The target is a phage-associated protein of the BcepMu gp16 family from Undibacterium terreum.

Target sequence: MYQLDPALVRRAREDFILRGESVADWARSNGFNLQMVYRILSGKSKAMRGQSHHIAVKLGIKPISEGSKREE

Starting nanobody, numbered sequentially along the chain: EVQLQASGGGLVQAGGSLRLSCAASGSISDIPLMAWYRQSPGKERELVAKSFRSYIDYADSVKGRFTISNDAAKNTVDLQMNSLKPEDTAVYYCNARVFYEDGDDLRLIHVWGQGTQVTVSS

Predicted complex (target, then binder):
């Protein structure tokens, strides 16, 4: 079963705390659904594919998948 | 809900010391960032110190005189204020930045405690 690493999820939450950035503003600036972002941050989503997968990748919780590449 | 309780203010002579304490309570999912701010009449509220796990930051005006410490197990933060000066006179506020969970709803929140007066006399 593919499951998000609780330690990486916790690190992502701690980064928001340390930066002081609004989760809502972060979601908006990246084009993500806010509720989905919070479900990833709570550890309740498996983030297997679709937007939830991309959220988890952007947060550093999942590795960039094979065949999915982003230029700087 | 998340609540902050601050204590330890009072009147002290210049050169003296005070220790402020702040405890966070409620359904907290993670270790909070805990901070102390202060505000003098007619001035904006300013950061004094903040603590998050091993990360600690101080305002330049208090470095070497104030020490922040936290207890992650108790979700408390203390501010030891030494070598107090009249310009440290202010209302001191505890602040927490934390993820709060109510059932299935997780949110990032900012919570303020009641102010506690610190008065440093010459």
């Amino acid at each position: 079963m593919y499951q998000l690493d609780p330690a990486l999820v916790r690190r992502a939450r701690e980064d928001f705390i340390l930066r002081g950035e609004s989760v809502a503003d972060w979601a908006r600036s990246n084009g993500f659904n806010l509720q989905m972002v919070y479900r990833i941050l709570s550890g309740k989503s498996k983030a297997m594919r679709g937007q939830s997968h991309h959220i988890a990748v952007k947060l550093g919780i999942k590795p960039i998948s094979e065949g999915s590449k982003r230029e700087e | 809900e998340v609540q902050l309780q601050a204590s330890g203010g009072g009147l002290v002579q210049a050169g003296g010391s005070l220790r402020l304490s702040c405890a966070a309570s409620g359904s907290i999912s993670d270790i909070p960032l805990m901070a102390w701010y202060r505000q003098s009449p007619g001035k904006e509220r300013e950061l004094v110190a903040k603590s998050f796990r091993s990360y600690i930051d101080y305002a330049d005006s208090v470095k070497g005189r104030f020490t922040i410490s936290n207890d992650a197990a108790k979700n408390t933060v203390d501010l030891q204020m030494n070598s107090l000066k009249p310009e440290d006179t202010a209302v001191y506020y505890c602040n927490a930045r934390v993820f709060y969970e109510d059932g299935d709803d997780l949110r990032l929140i900012h919570v303020w405690g009641q102010g506690t007066q610190v008065t440093v006399s010459s």

Every structure and binding effect described here is a computer prediction, not a measurement.

Step 1. What happens when the binder changes from F to I at position 52, in CDR2?

Result: The variant ranks worse, so the starting design remains the incumbent, the best so far. F52 lies against the target's E14, I17 and L18, whereas I52 reaches only E14. Binder R97 and L108 also lose contacts, including the backbone hydrogen bond from L108 to target Y38. A broad ring probably covers this helical surface better than a short, branched side chain.

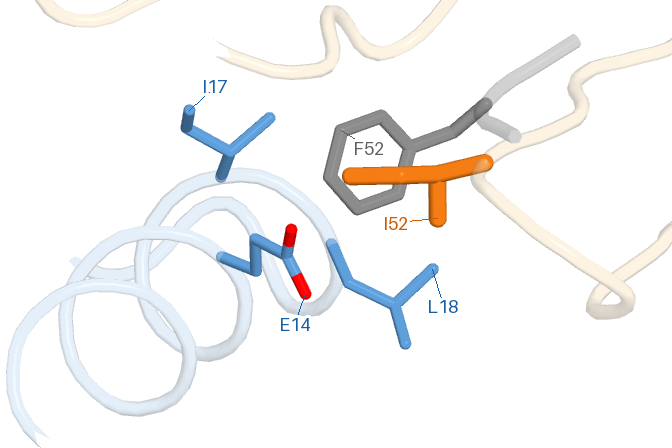
F to I at position 52 beside target E14, I17 and L18, with the old side chain gray, the new one orange and target residues blue. Each close-up shows one of several predicted models, with close polar atoms joined by dashes; the text goes by what most predictions agree on, which may be fewer bonds.

Step 2. How does Y to W at position 55, also in CDR2, compare?

Result: The score is about level, and the incumbent stays. Both side chains rest on the target's L18, and the larger ring finds no additional partner.

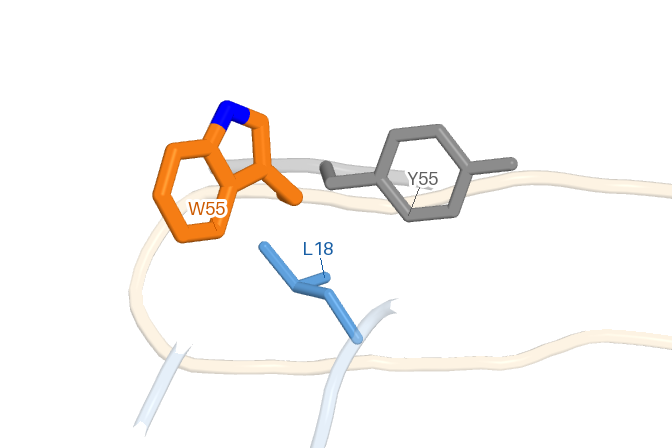
Y to W at position 55, with target L18.

Step 3. What is the effect of R to F at position 97, in CDR3?

Result: This mutation is predicted to improve binding and is carried forward. R97 hydrogen-bonds to the backbone of target I17 and packs against I17 and G20. F97 gives up the bond but keeps the packing, while binder R53 stops packing against target E14. A flat, nonpolar ring plausibly suits the I17 and G20 surface better than a flexible, charged chain, even at the price of a hydrogen bond.

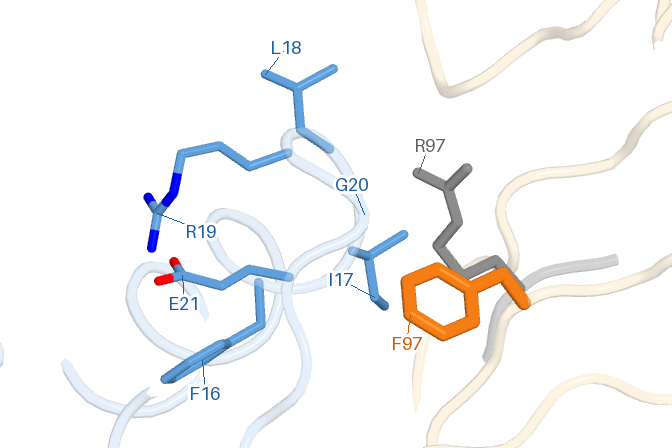
R to F at position 97, with the target stretch from F16 to E21.

Step 4. What follows from F to L at position 97 together with L to V at position 108, both in CDR3?

Result: The pair scores far below the incumbent and is dropped. Beforehand, F97 covers target I17 and G20, and L108 sits against target V23 with a backbone hydrogen bond to Y38. The variant cannot be placed reliably on the target, so its contacts are unknown. Shrinking both side chains may remove too much nonpolar surface, but their separate effects cannot be read.

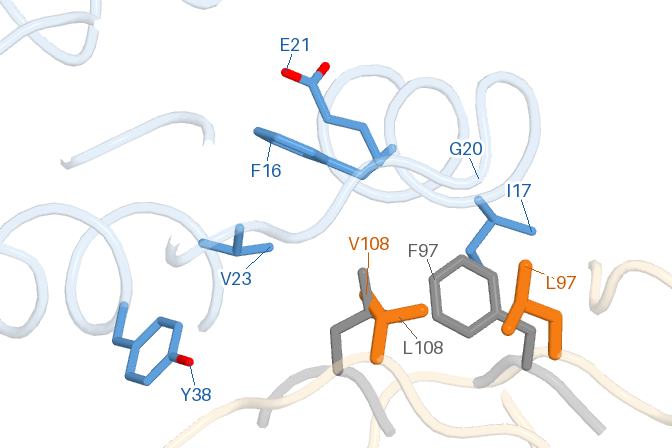
F to L at position 97 and L to V at position 108, with target F16, I17, G20, E21, V23 and Y38.

Step 5. How does the design respond to Y to L at position 55?

Result: Predicted binding is essentially unchanged, and Y55 is retained. Leucine only grazes the target's L18, against which tyrosine packs. Since Y, W and L all rank alike, this contact seems to contribute little.

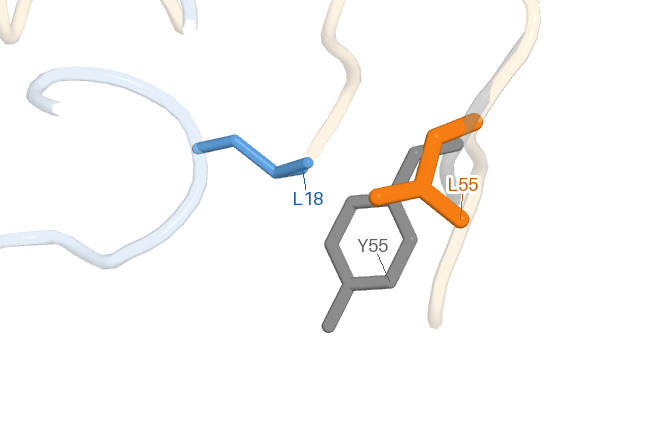
Y to L at position 55, with target L18.

Step 6. What about S to Y at position 29, in CDR1, with R to Y at position 53, in CDR2?

Result: The variant ranks far worse and is set aside. In the incumbent, S29 just brushes target R10, and R53 forms a salt bridge with target E14. No dependable binding arrangement emerges for the variant. Tyrosine cannot replace the charge at 53, and a ring at 29 might crowd the interface, so either mutation could be responsible.

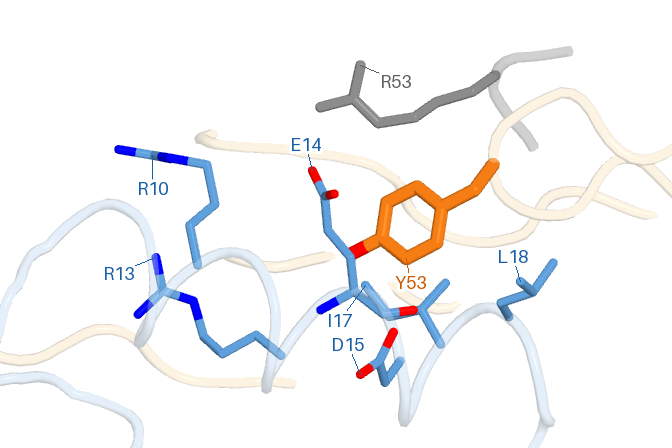
R to Y at position 53, with the variant laid onto the earlier design's pose near target R10, R13, E14, I17 and L18.

Step 7. Where does R to K at position 53 rank?

Result: It ranks about even with the incumbent, which keeps R53. Lysine makes the same salt bridge to target E14, suggesting that either positively charged side chain can serve here.

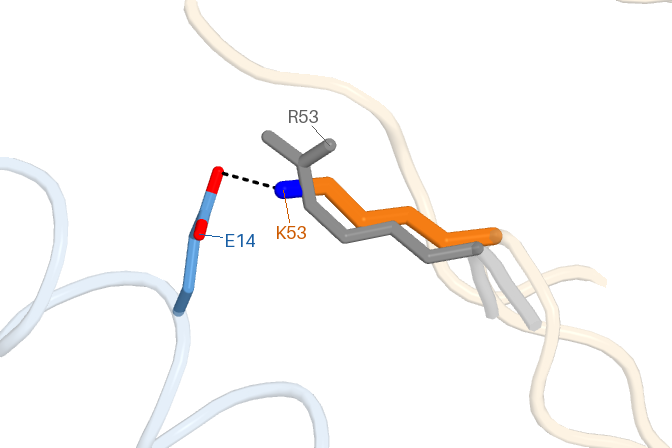
R to K at position 53, with target E14.

Step 8. What comes of I to L at position 31, in CDR1, plus F to Q at position 99, in CDR3?

Result: Predicted binding is far weaker, and neither mutation is kept. I31 hardly reaches target I17, but F99 nestles among the target's R13, F16, I17, V23 and L41. The variant's placement is too uncertain to give new contacts. A polar glutamine in this largely nonpolar pocket is the likelier cause, although the pairing prevents a firm assignment.

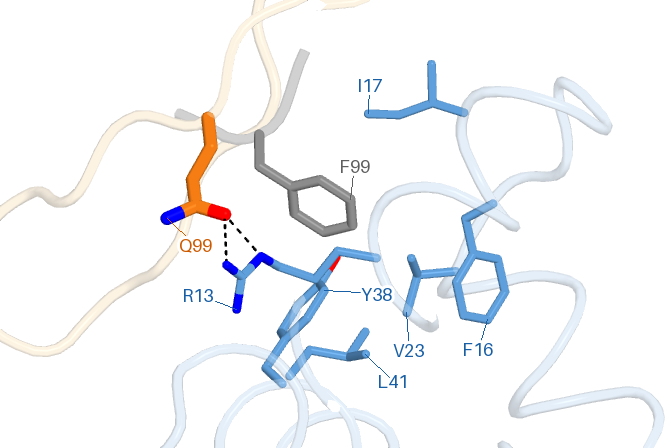
F to Q at position 99, with target R13, F16, I17, V23, Y38 and L41.

Step 9. How does D to V at position 30, in CDR1, fare alongside F to L at position 97?

Result: The combination is far inferior by the score, so the incumbent stands. D30 forms salt bridges with target R10 and R13, which valine cannot do, and F97 lies on target I17 and G20. The model offers no trustworthy pose for the variant. L97 also appears in step 4, which makes it a suspect, but neither step tests it alone.

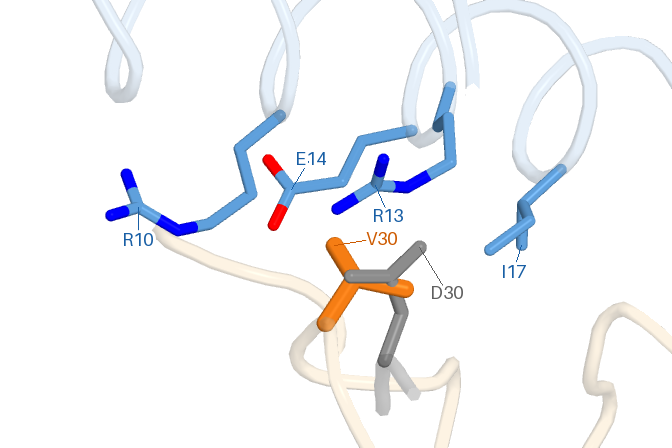
D to V at position 30, with target R10, R13, E14 and I17.

Step 10. What does F to W at position 52 do when combined with F to W at position 99?

Result: The variant scores above the incumbent and replaces it. W52 keeps the packing on target E14, I17 and L18. W99 still meets target R13, F16, I17 and V23, trades L41 for Y38, and hydrogen-bonds to the backbone of R13, something a phenylalanine side chain cannot do.

Elsewhere, binder S29 gains a hydrogen bond and E101 a salt bridge to target R13, and binder G103 gains a backbone hydrogen bond to target K44. Binder R107 leaves target Y38. Larger rings and added polar contacts could explain the gain, but neither tryptophan can be credited individually.

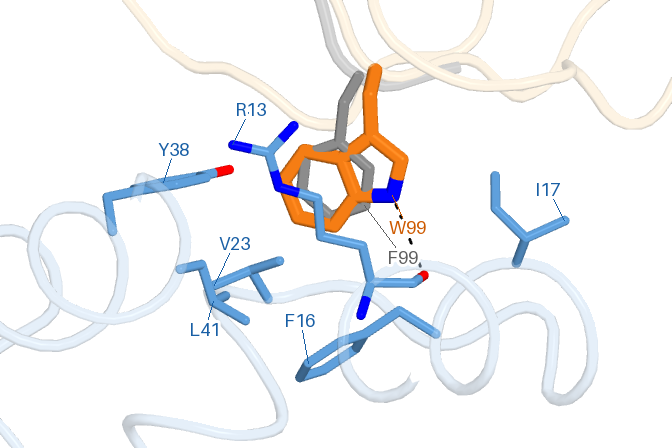
F to W at position 99, with target R13, F16, I17, V23, Y38 and L41.

Step 11. What is the outcome of E to T at position 101, in CDR3?

Result: The mutation is predicted to impair binding and is not adopted. E101 pairs with the target's R13, while the shorter, neutral threonine makes no lasting contact. Binder S29 also loses R13, and binder L106 loses R13 and Y38, although R107 returns to Y38. The acidic side chain may hold R13 where other binder residues can reach it.

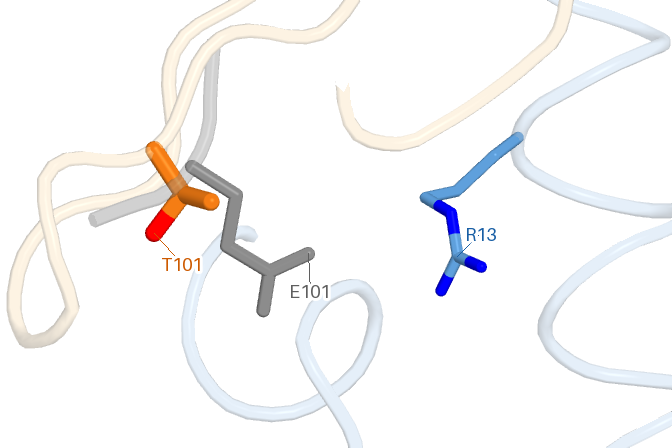
E to T at position 101, with target R13.

Step 12. How do G to L at position 103 and L to Q at position 106, both in CDR3, affect the design?

Result: Together they score far below the incumbent and are discarded. The backbone hydrogen bond from G103 to target K44 disappears. L106 packs against target R13, Y38, L41 and S42, whereas Q106 merely skims R13, Y38 and S42. Binder S29 and E101 let go of R13, and binder D104 swaps its salt bridge with K44 for a backbone hydrogen bond. The loop may need glycine's flexibility, leucine's nonpolar bulk or both.

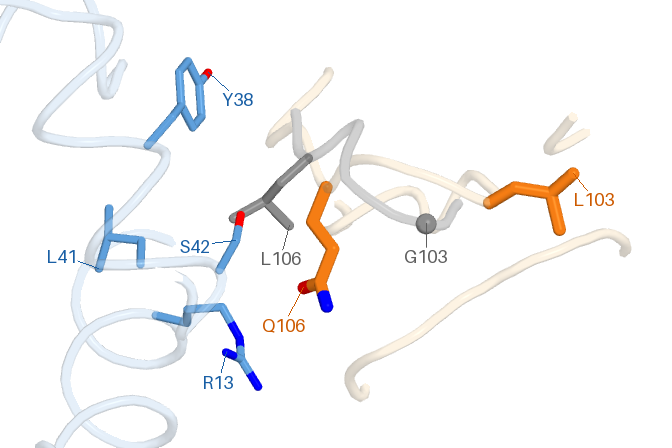
G to L at position 103 and L to Q at position 106, with target R13, Y38, L41 and S42.

Step 13. What happens with L to Y at position 108?

Result: This variant ranks far worse, and L108 stays. Tyrosine preserves the packing on target V23 and the backbone hydrogen bond to Y38, but touches I17 in place of F16. Binder F97 loses I17, and binder S29 and E101 lose R13. New contacts from binder D104 to K44 and R107 to Y38 apparently do not compensate. The bulkier ring probably competes with F97 for space and shifts the loop.

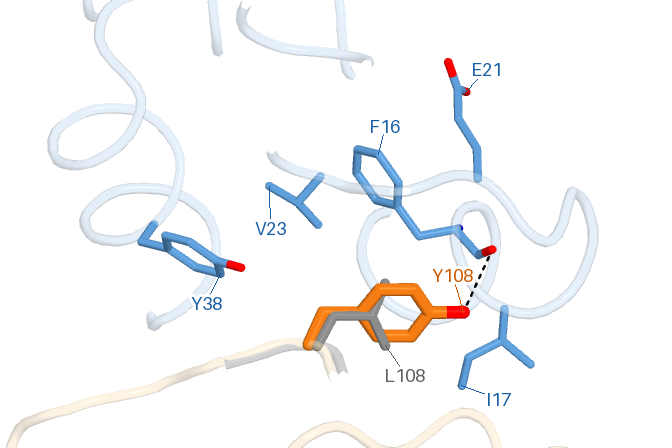
L to Y at position 108, with target F16, I17, E21, V23 and Y38.

Step 14. How does F to K at position 97 compare with the incumbent?

Result: Predicted binding is weaker, so F97 remains. K97 hydrogen-bonds to the backbone of target F16, I17 and R19 and still touches I17, but no longer covers G20. Binder L33 loses its packing on I17, and L108 its backbone bond to target Y38. As with arginine, polar bonds here seem to be worth less than an aromatic face.

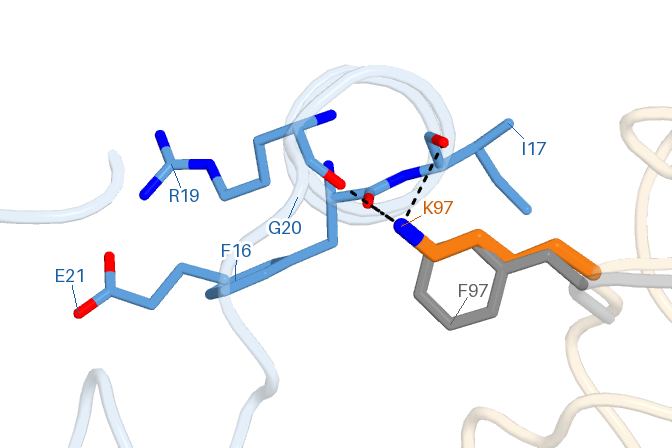
F to K at position 97, with target F16, I17, R19, G20 and E21.

Step 15. What is the effect of L to H at position 33, in CDR1?

Result: The score hardly moves, and the incumbent is kept. L33 packs against target I17, while histidine makes only glancing contact. The loss may be tolerated because binder W52, F97 and W99 also surround I17.

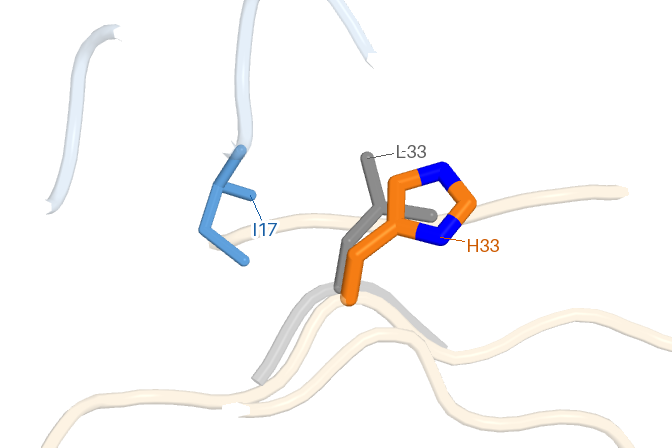
L to H at position 33, with target I17.

Step 16. How does S to D at position 29 turn out?

Result: It is inferior by the score and is not retained. S29 hydrogen-bonds to target R13, but D29 holds no stable contact despite its complementary charge. Binder E101 switches from R13 to target K44, and binder R107 replaces L106 against target Y38. With D30 and E101 already nearby, another acid may upset the arrangement around R13.

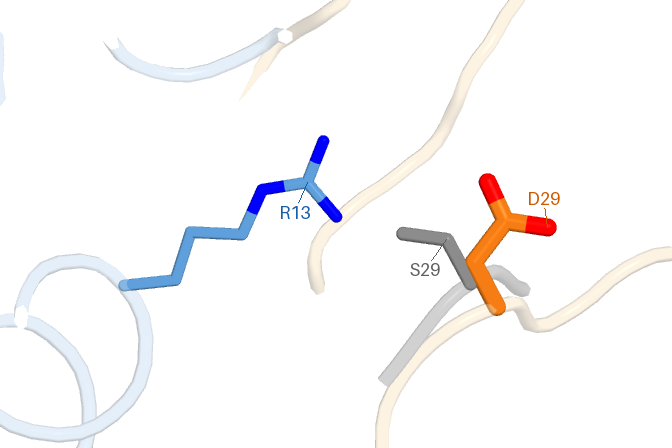
S to D at position 29, with target R13.

Step 17. What follows from L to V at position 33 with D to Y at position 104, in CDR3?

Result: The pair is predicted to impair binding greatly, and the incumbent holds. V33 still packs on target I17, but Y104 loses the salt bridge to target K44 and finds no steady partner. Binder G103 also releases K44, and binder S29 and E101 release R13. Since position 33 tolerates histidine, the loss of D104 is the more plausible cause, though it is not isolated.

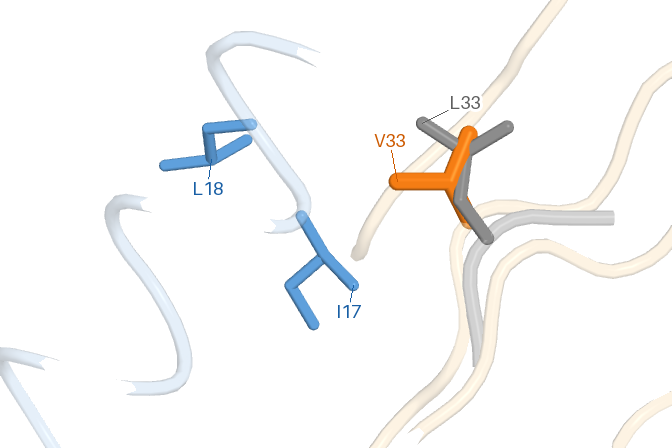
L to V at position 33, with target I17 and L18.

The best design is the incumbent from step 10, carrying F to W at position 52, R to F at position 97 and F to W at position 99. It ranks far better than the start, and its predicted interface is moderately confident.

Final sequence: EVQLQASGGGLVQAGGSLRLSCAASGSISDIPLMAWYRQSPGKERELVAKSWRSYIDYADSVKGRFTISNDAAKNTVDLQMNSLKPEDTAVYYCNAFVWYEDGDDLRLIHVWGQGTQVTVSS

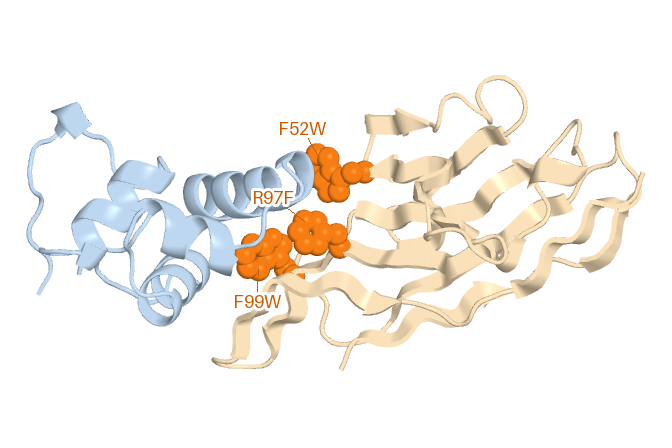
The whole final complex, with the target pale blue, the binder pale orange and the side chains that differ from the start as orange spheres.

The predictions favor aromatic coverage around the target's I17: binder W52 over E14, I17 and L18, F97 over I17 and G20, and W99 among R13, F16, I17, V23 and Y38. Leucines at binder positions 106 and 108 extend this nonpolar surface toward target L41 and V23.

Around that core, they favor keeping the polar partners: binder S29, D30 and E101 for target R13, G103 and D104 for target K44, and R or K at position 53 for target E14. Support for D30, G103, D104 and L106 comes only from contacts and paired mutations. Positions 33 and 55 appear more forgiving.

The changes to avoid, by these predictions, are isoleucine at 52, a positive charge at 97, tyrosine at 108, aspartate at 29 and loss of the acid at 101. Leucine at 97 and glutamine at 99 or 106 are also suspect, though each is seen only alongside another mutation.